# Mutating a minibinder against gamma-glutamylcyclotransferase

The binder covered the N-terminal segment of gamma-glutamylcyclotransferase from Rhabditomorpha, together with a patch of strands and loops where hydrophobic side chains lay beside acidic ones.

Target sequence: MLQSLVSSSSRLPLNSMHQAMSFFYYFAFGSNLLGDRIRYRQKGAEYDCNGKLDNFRLEFANYSERWQGALATIKEAEGKEVWGCVWKMPNEYSDSLDEQEFGYHRLMVPVQTPKGVITCRTYQFSDLKADPMAPSPHYKLVITEGAKENKLPADYIQKLEAIEDNGFAGAVDVDIPLLAKLNAKVDL

Starting binder, 64 residues: QKFSFEDMEAFLYEKDGVFELLFEFKDGDEIPFNARSEAVLRQFASAYGVTEEEIDEMIEEVRQ

Structure prediction before any mutation:
Amino acid sequence: MLQSLVSSSSRLPLNSMHQAMSFFYYFAFGSNLLGDRIRYRQKGAEYDCNGKLDNFRLEFANYSERWQGALATIKEAEGKEVWGCVWKMPNEYSDSLDEQEFGYHRLMVPVQTPKGVITCRTYQFSDLKADPMAPSPHYKLVITEGAKENKLPADYIQKLEAIEDNGFAGAVDVDIPLLAKLNAKVDL
Amino acid sequence: QKFSFEDMEAFLYEKDGVFELLFEFKDGDEIPFNARSEAVLRQFASAYGVTEEEIDEMIEEVRQ
């Protein structure tokens, strides 16, 4: 029986497909949780809301020489969740965001928000078989401070803080004010 | 495999344990999803109002 299914109701998510928009929705779960980080190269990024992506988990796997540790990614994990921020991104930042996410590919994901489900662009590390590795204290701090400034759930922030970092004590080549003290610790 | 709905069409393929779900809307816009599990596939489909019964039928059809 090869028949088309027929539905009697609209099923579109909150961000309508037929509306022309000058921006796209971006779901951030890593360093782009921090406003000073995302706006460094995408100055017009506008915070919209917090959101939850079900059936994924946060993992650290993509080693970065710049950060001296693994970067955040997400993988499918039934029953797990990832919290993050939904940004309204002016369309002209699409290429610069792709450049910041080098080695990652775009995903479209349905993010649960207080305003309903929003279909967002996000990024996943393309090497799905990469082994997990610890982030640097610098990278972890950007994530935890971004989560705090946007007021992600307190129990989720506690989970982020509990992530073991790799203890790297040197400076990283990332110039944001949050990292100034960590980058100066090499004196000792 | 193509599945028609009032507001959209859906295309579902399965190969090597990976589902590809594509929604195509009347204005020509498309949204592709990739899922490596039924749970994630159902989550993506339900975000567009596909019922559990409808997605059960779609999966059954693709696996024939």

Structures and outcomes were all computed rather than measured, so every statement about binding is a prediction from a modeled interface. Each round added mutations to the current lead, initially the starting binder, and was compared with it.

## Helix 1 and the loop before it

Round 1 changed E to D at position 6, R to V at position 36 and V to P at position 40, and predicted affinity fell sharply. The variant had no reliable modeled pose. In the current lead, R36 had lain against target E76 and L128, and V40 against target F56 and E76, while E6 only grazed the target. Valine removed a positive charge beside E76, and proline may have distorted helix 1, but the effects could not be separated.

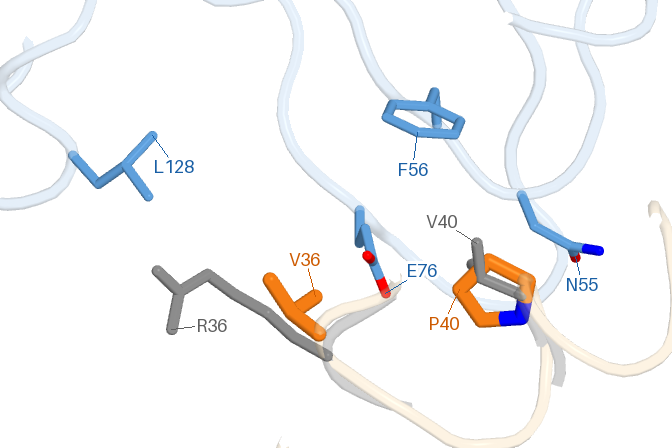
V40P and R36V laid onto the earlier pose near target F56, E76 and L128, with old side chains gray, new ones orange and target residues blue. Only one of the repeated predictions is pictured each time, with dashes for its possible hydrogen bonds; a bond that most other predictions lack is treated as absent in the text.

In round 2, F to W at position 44 came out far behind in the prediction. This helix 1 phenylalanine had rested on target F56 and P110, and with tryptophan no dependable complex emerged. The site probably lacked room for the larger ring.

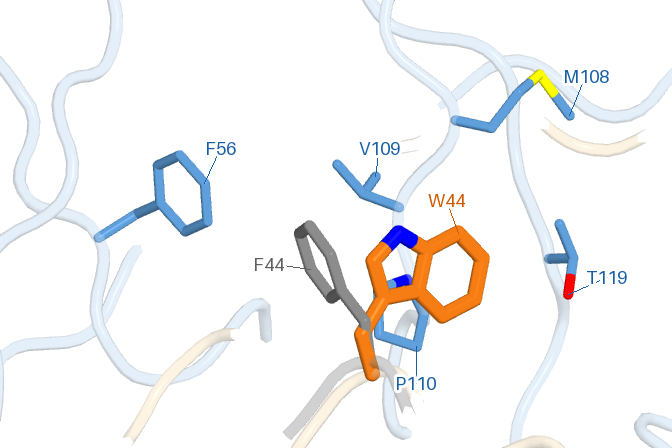
F44W among target F56, M108, V109, P110 and T119.

## Strand 3, helix 2 and nearby loops

Round 3 combined D to Y at position 27, D to L at position 29 and A to T at position 35, which was expected to reduce affinity greatly. Loop residue D27 had lain against target H18 and hydrogen bonded to its backbone; D29 and A35 in strand 3 only brushed target M17 and E76, respectively. Bulkier side chains may have crowded this edge, though the variant's placement was too uncertain to tell.

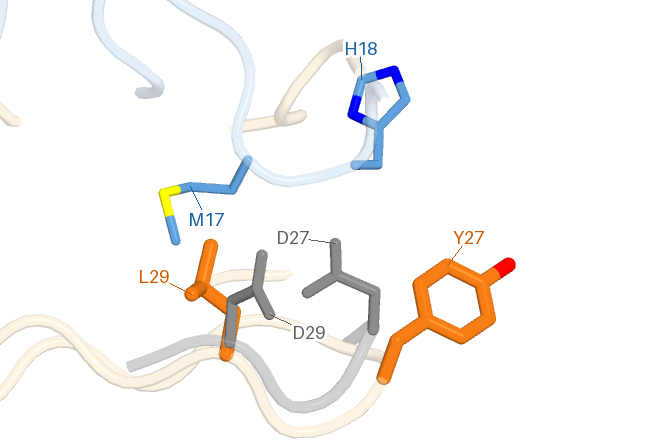
D27Y and D29L laid onto the earlier pose beside target M17 and H18.

Predicted affinity also fell steeply in round 4, with D to N at position 27, A to E at position 35 and E to D at position 54. No convincing pose remained. E54 in helix 2 had touched target L5 and formed a salt bridge with target R11, which the shorter aspartate might not reach. The new E35 may also have been repelled by target E76.

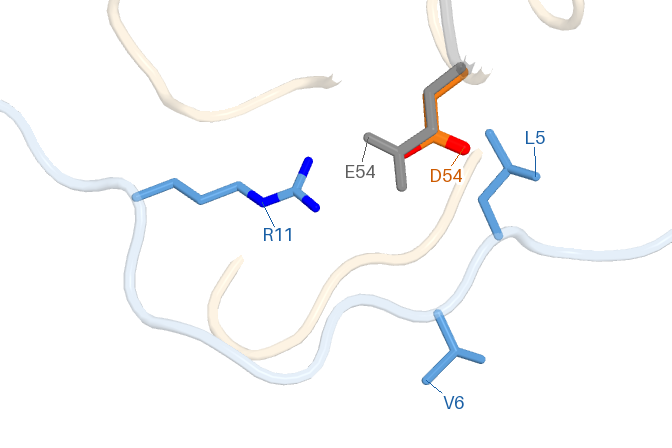
E54D laid onto the earlier pose near target L5, V6 and R11.

Round 5 brought R to W at position 36, V to L at position 50 and E to Y at position 61, and came out far behind in the prediction. The complex could not be modeled with confidence. V50 and E61 had been marginal to the interface, so suspicion fell on exchanging arginine for a bulky neutral ring beside target E76, although that mutation was not isolated.

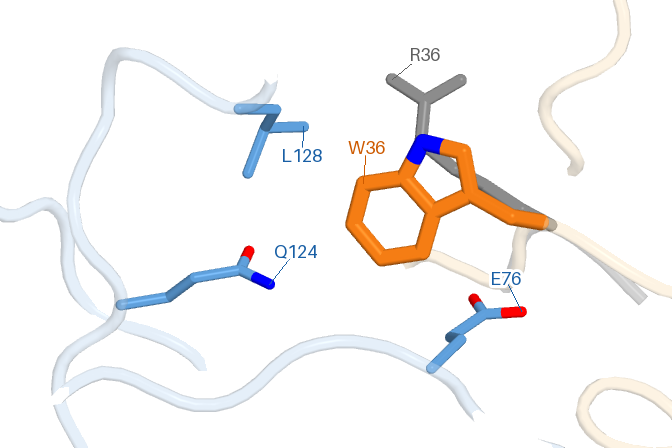
R36W near target E76, Q124 and L128.

## The far end of helix 1

Round 6 changed M to A at position 8, D to N at position 27 and Y to F at position 48, leaving predicted affinity about level and the current lead in place. Y48 had touched target P13 and hydrogen bonded to target T119. In a shifted pose, F48 lacked that bond but nestled against target L14, M17, P110 and T119. N27 only skimmed target H18, position 8 stayed peripheral, and the binder's G49 and E54 lost their polar links to target R11. New packing, including binder F33 on target M17, may have offset these losses.

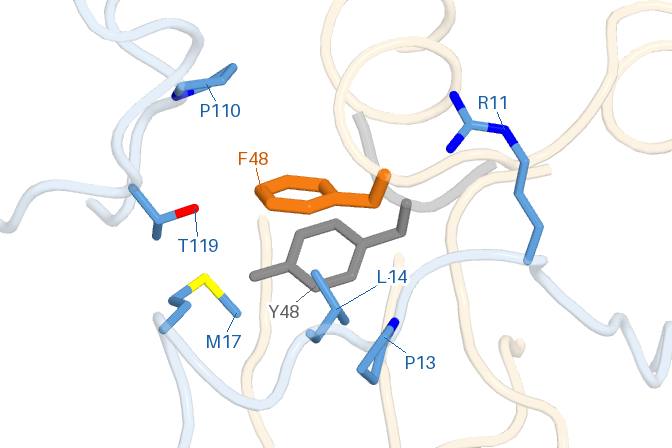
Y48F among target R11, P13, L14, M17, P110 and T119.

A to L at position 47, in round 7, was expected to reduce affinity severely. The alanine had sat directly on target P110, and the leucine variant found no credible pose. Helix 1 probably approached too closely here for a long, branched side chain.

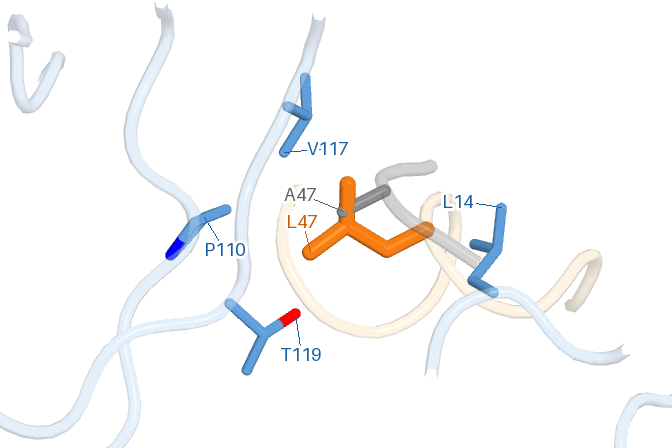
A47L near target L14, P110, V117 and T119.

With Y to W at position 48 in round 8, predicted affinity fell. Tryptophan lay against target S16 and T119 but lost tyrosine's hydrogen bond and its contact with target P13. The pose moved, and although binder Y13 reached target Q3, contacts with target R11, L12 and H18 were lost. Since the phenylalanine variant had managed without the hydroxyl, ring size seemed the likelier problem.

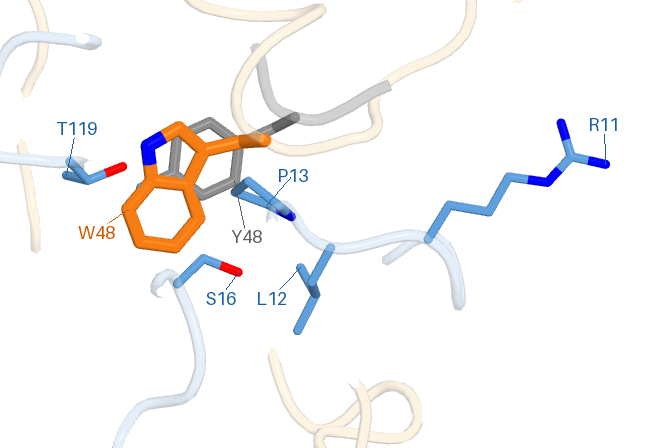
Y48W near target R11, L12, P13, S16 and T119.

## The N-terminal loop and the target-facing side of helix 1

Round 9 changed F to G at position 5, D to N at position 27 and P to L at position 32, and came out ahead in the prediction, becoming the current lead. Glycine gave up phenylalanine's packing on target L5 and R11, N27 loosened the contact with target H18, and L32, like the proline, hardly met target M108. The binder shifted, losing its G49 and E54 links to target R11 while F33 gained target V109 and P110. Better seating of that ring may have explained the gain, but no single mutation could be credited.

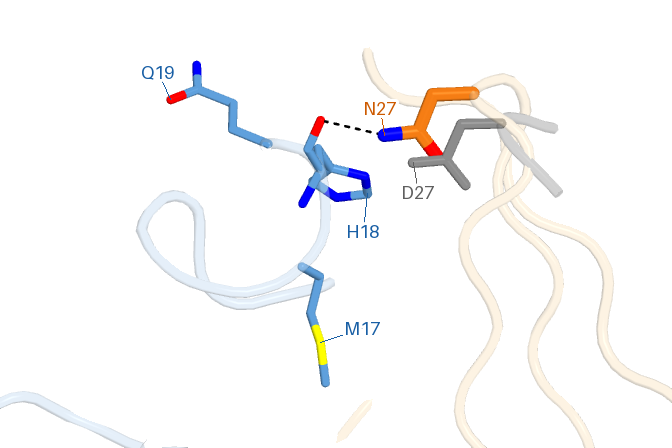
D27N beside target M17, H18 and Q19.

In round 10, A to V at position 39 was expected to enhance affinity and was carried forward. Alanine in helix 1 had touched target E78; valine, with a shift in pose, reached target N55 as well. Its extra methyl groups probably filled spare room against these polar side chains.

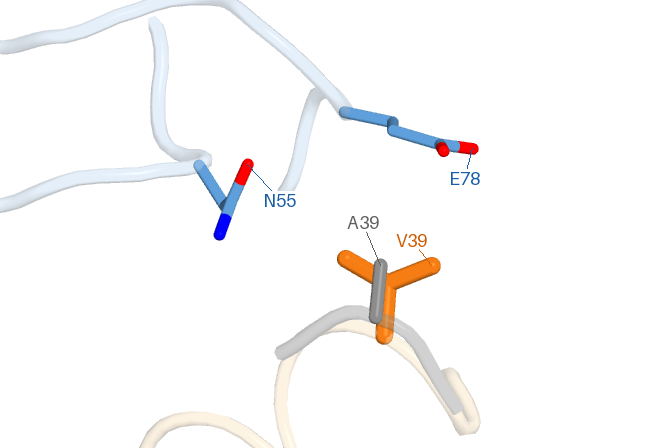
A39V beside target N55 and E78.

Round 11 made Q to L at position 1, F to I at position 3 and A to S at position 47, and predicted affinity dropped. In the current lead, Q1 had shared a backbone hydrogen bond with target S4, and F3 had covered target L5 and V6. After a pose shift, binder L1 had no lasting contact and I3 met target L2 instead. S47 kept the contact with target P110, so a loosened N-terminus was a plausible cause, apparently not offset by new packing on target M17 and H18.

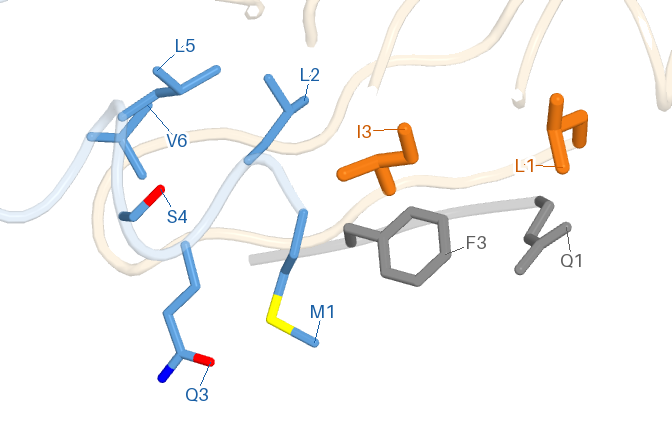
F3I and Q1L along target residues M1 to V6.

## Helix 2 and the loop at position 36

The round 12 mutations, R to Q at position 36, E to L at position 54 and E to Q at position 61, came out behind in the prediction. Q36 kept the backbone hydrogen bond and packing with target E76 but lost target L128 and the positive charge. Positions 54 and 61 lost their faint contacts with the target's N-terminal segment. Arginine's reach and charge may have mattered, though it was again not changed alone.

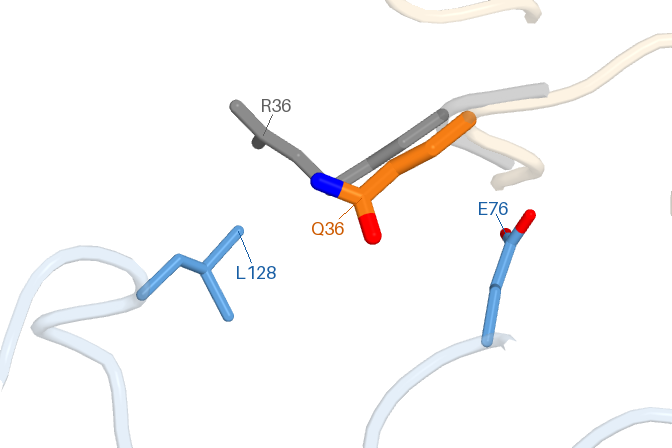
R36Q beside target E76 and L128.

Round 13, M to L at position 58, left predicted affinity essentially unchanged and was not kept. Methionine in helix 2 had lain on target S4 and L5, whereas leucine made no persistent contact in the shifted pose. That packing apparently contributed little.

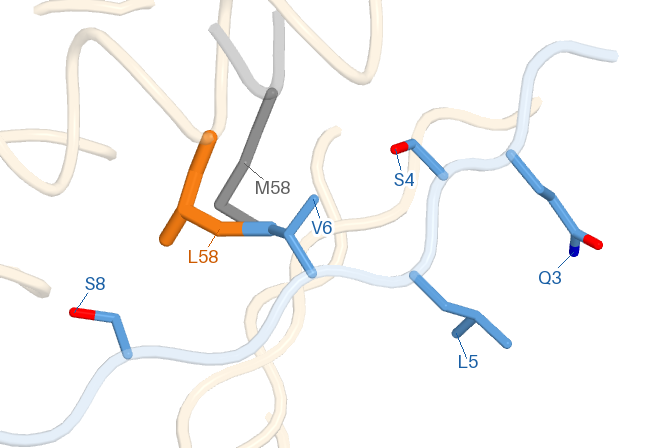
M58L near target Q3, S4, L5, V6 and S8.

## The binder's strands and their neighbors

Round 14 changed G to S at position 5, M to A at position 8 and F to N at position 11, and drew level in the prediction, so the current lead stayed. As the pose moved, binder S5 gained target P13, position 8 traded target L12 for L14, and N11 met target S9, where phenylalanine had only skimmed target Q3 and S4. Binder Y48 also reached target P110. This region seemed to allow alternative arrangements of similar merit.

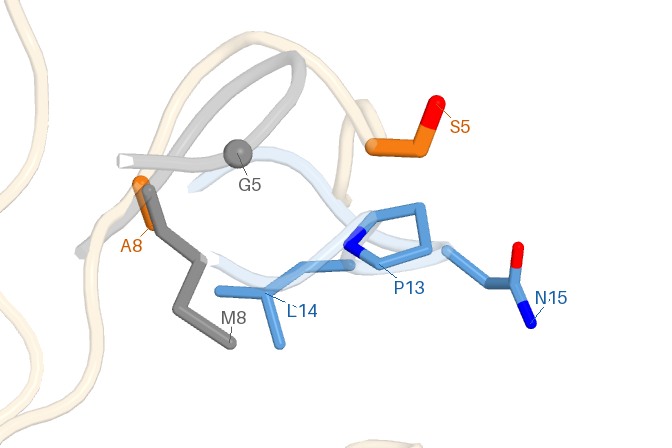
G5S and M8A near target P13, L14 and N15, with the old binder laid onto the new pose.

Predicted affinity plunged in round 15, with L to N at position 12, F to L at position 33 and M to I at position 58. No trustworthy pose was found. F33 had spanned target M108, V109, P110 and T119, a largely hydrophobic surface that leucine might cover poorly. Binder L12 had little target contact, but a polar replacement could have unsettled strand 1.

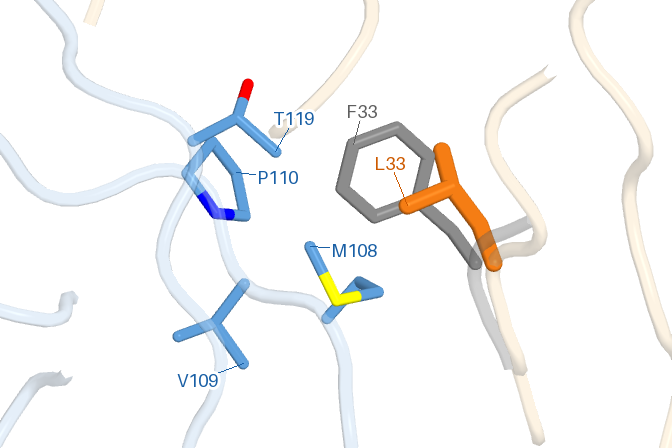
F33L laid onto the earlier pose over target M108, V109, P110 and T119.

Round 16 introduced L to M at position 12, V to A at position 40 and V to I at position 62, and was expected to reduce affinity greatly. The variant's placement was unreliable. Of the original residues, only V40 had pressed firmly on the target, at F56 and E76. Alanine may have left a gap there, though the other mutations could have contributed.

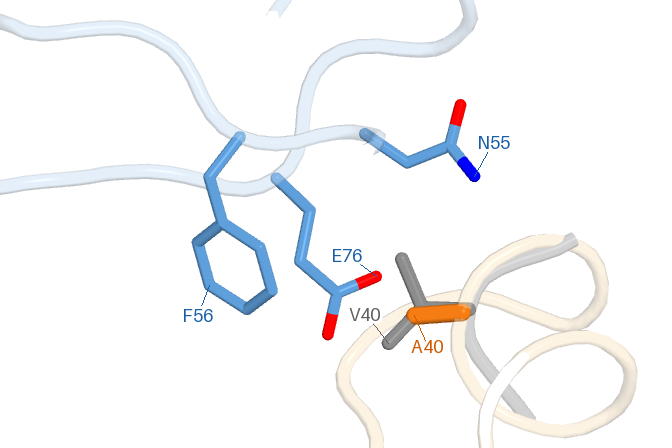
V40A laid onto the earlier pose near target N55, F56 and E76.

With F to Y at position 11, F to D at position 25 and S to T at position 37 in round 17, predicted affinity rose, and the variant became the current lead. Y11 in strand 1 settled on target L5, a firmer contact than phenylalanine had made. Position 25 had no stable target contact before or after, and T37 preserved serine's backbone and side-chain hydrogen bonds to target E76. Binder I31 gained target M17, and Y48 gained target P110. The added packing may have explained the rise, but the credit belonged to the set.

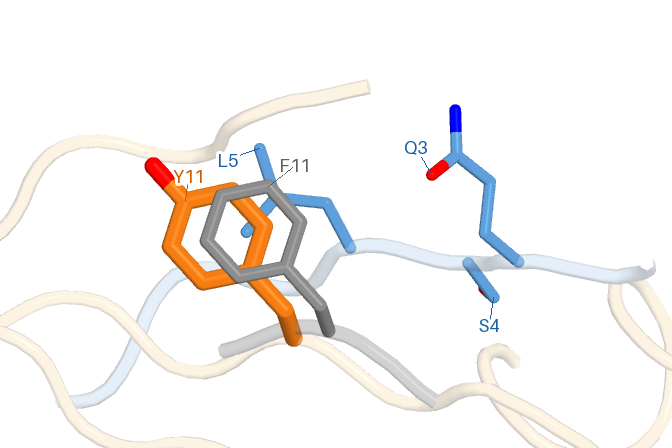
F11Y beside target Q3, S4 and L5.

## The whole interface

The best design overall came from round 17 and carried the mutations of rounds 9, 10 and 17. It had a confidently modeled interface and came out far ahead of the starting binder in the prediction.

Final binder: QKFSGEDMEAYLYEKDGVFELLFEDKNGDEILFNARTEVVLRQFASAYGVTEEEIDEMIEEVRQ

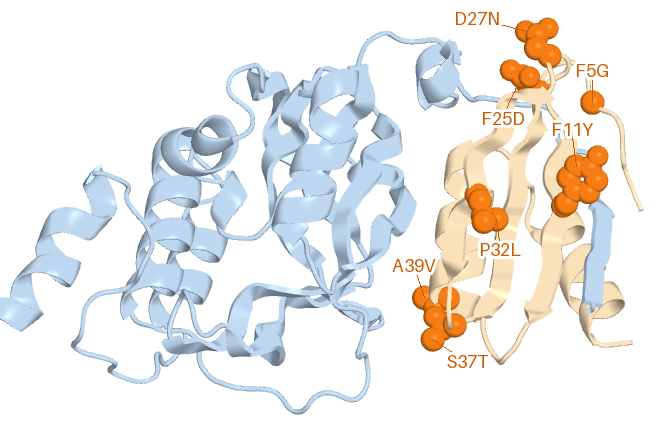
The final complex, with the target pale blue, the binder pale orange and side chains that differ from the start as orange spheres.

The predictions favored a closely fitted hydrophobic center: binder I31 and F33 over target M108, V40 and F44 against target F56, a small residue at position 47 on target P110, and tyrosine, or perhaps phenylalanine, at position 48 by target T119. Around it, they favored arginine at position 36 and a small hydroxyl side chain at position 37 facing target E76, and valine at position 39 against target N55 and E78. Binder Q43, never varied, hydrogen bonded to target D54 and N55. Along the target's N-terminal segment, the preferred model paired the backbones of binder A10 and L12 with target V6 and S4, and laid Y11 on target L5.

The clearest things to avoid, according to the predictions, were tryptophan at position 44 or 48 and leucine at position 47. Shrinking F33 or V40, placing proline in helix 1 and replacing R36 also looked unfavorable, but were tried only alongside other mutations.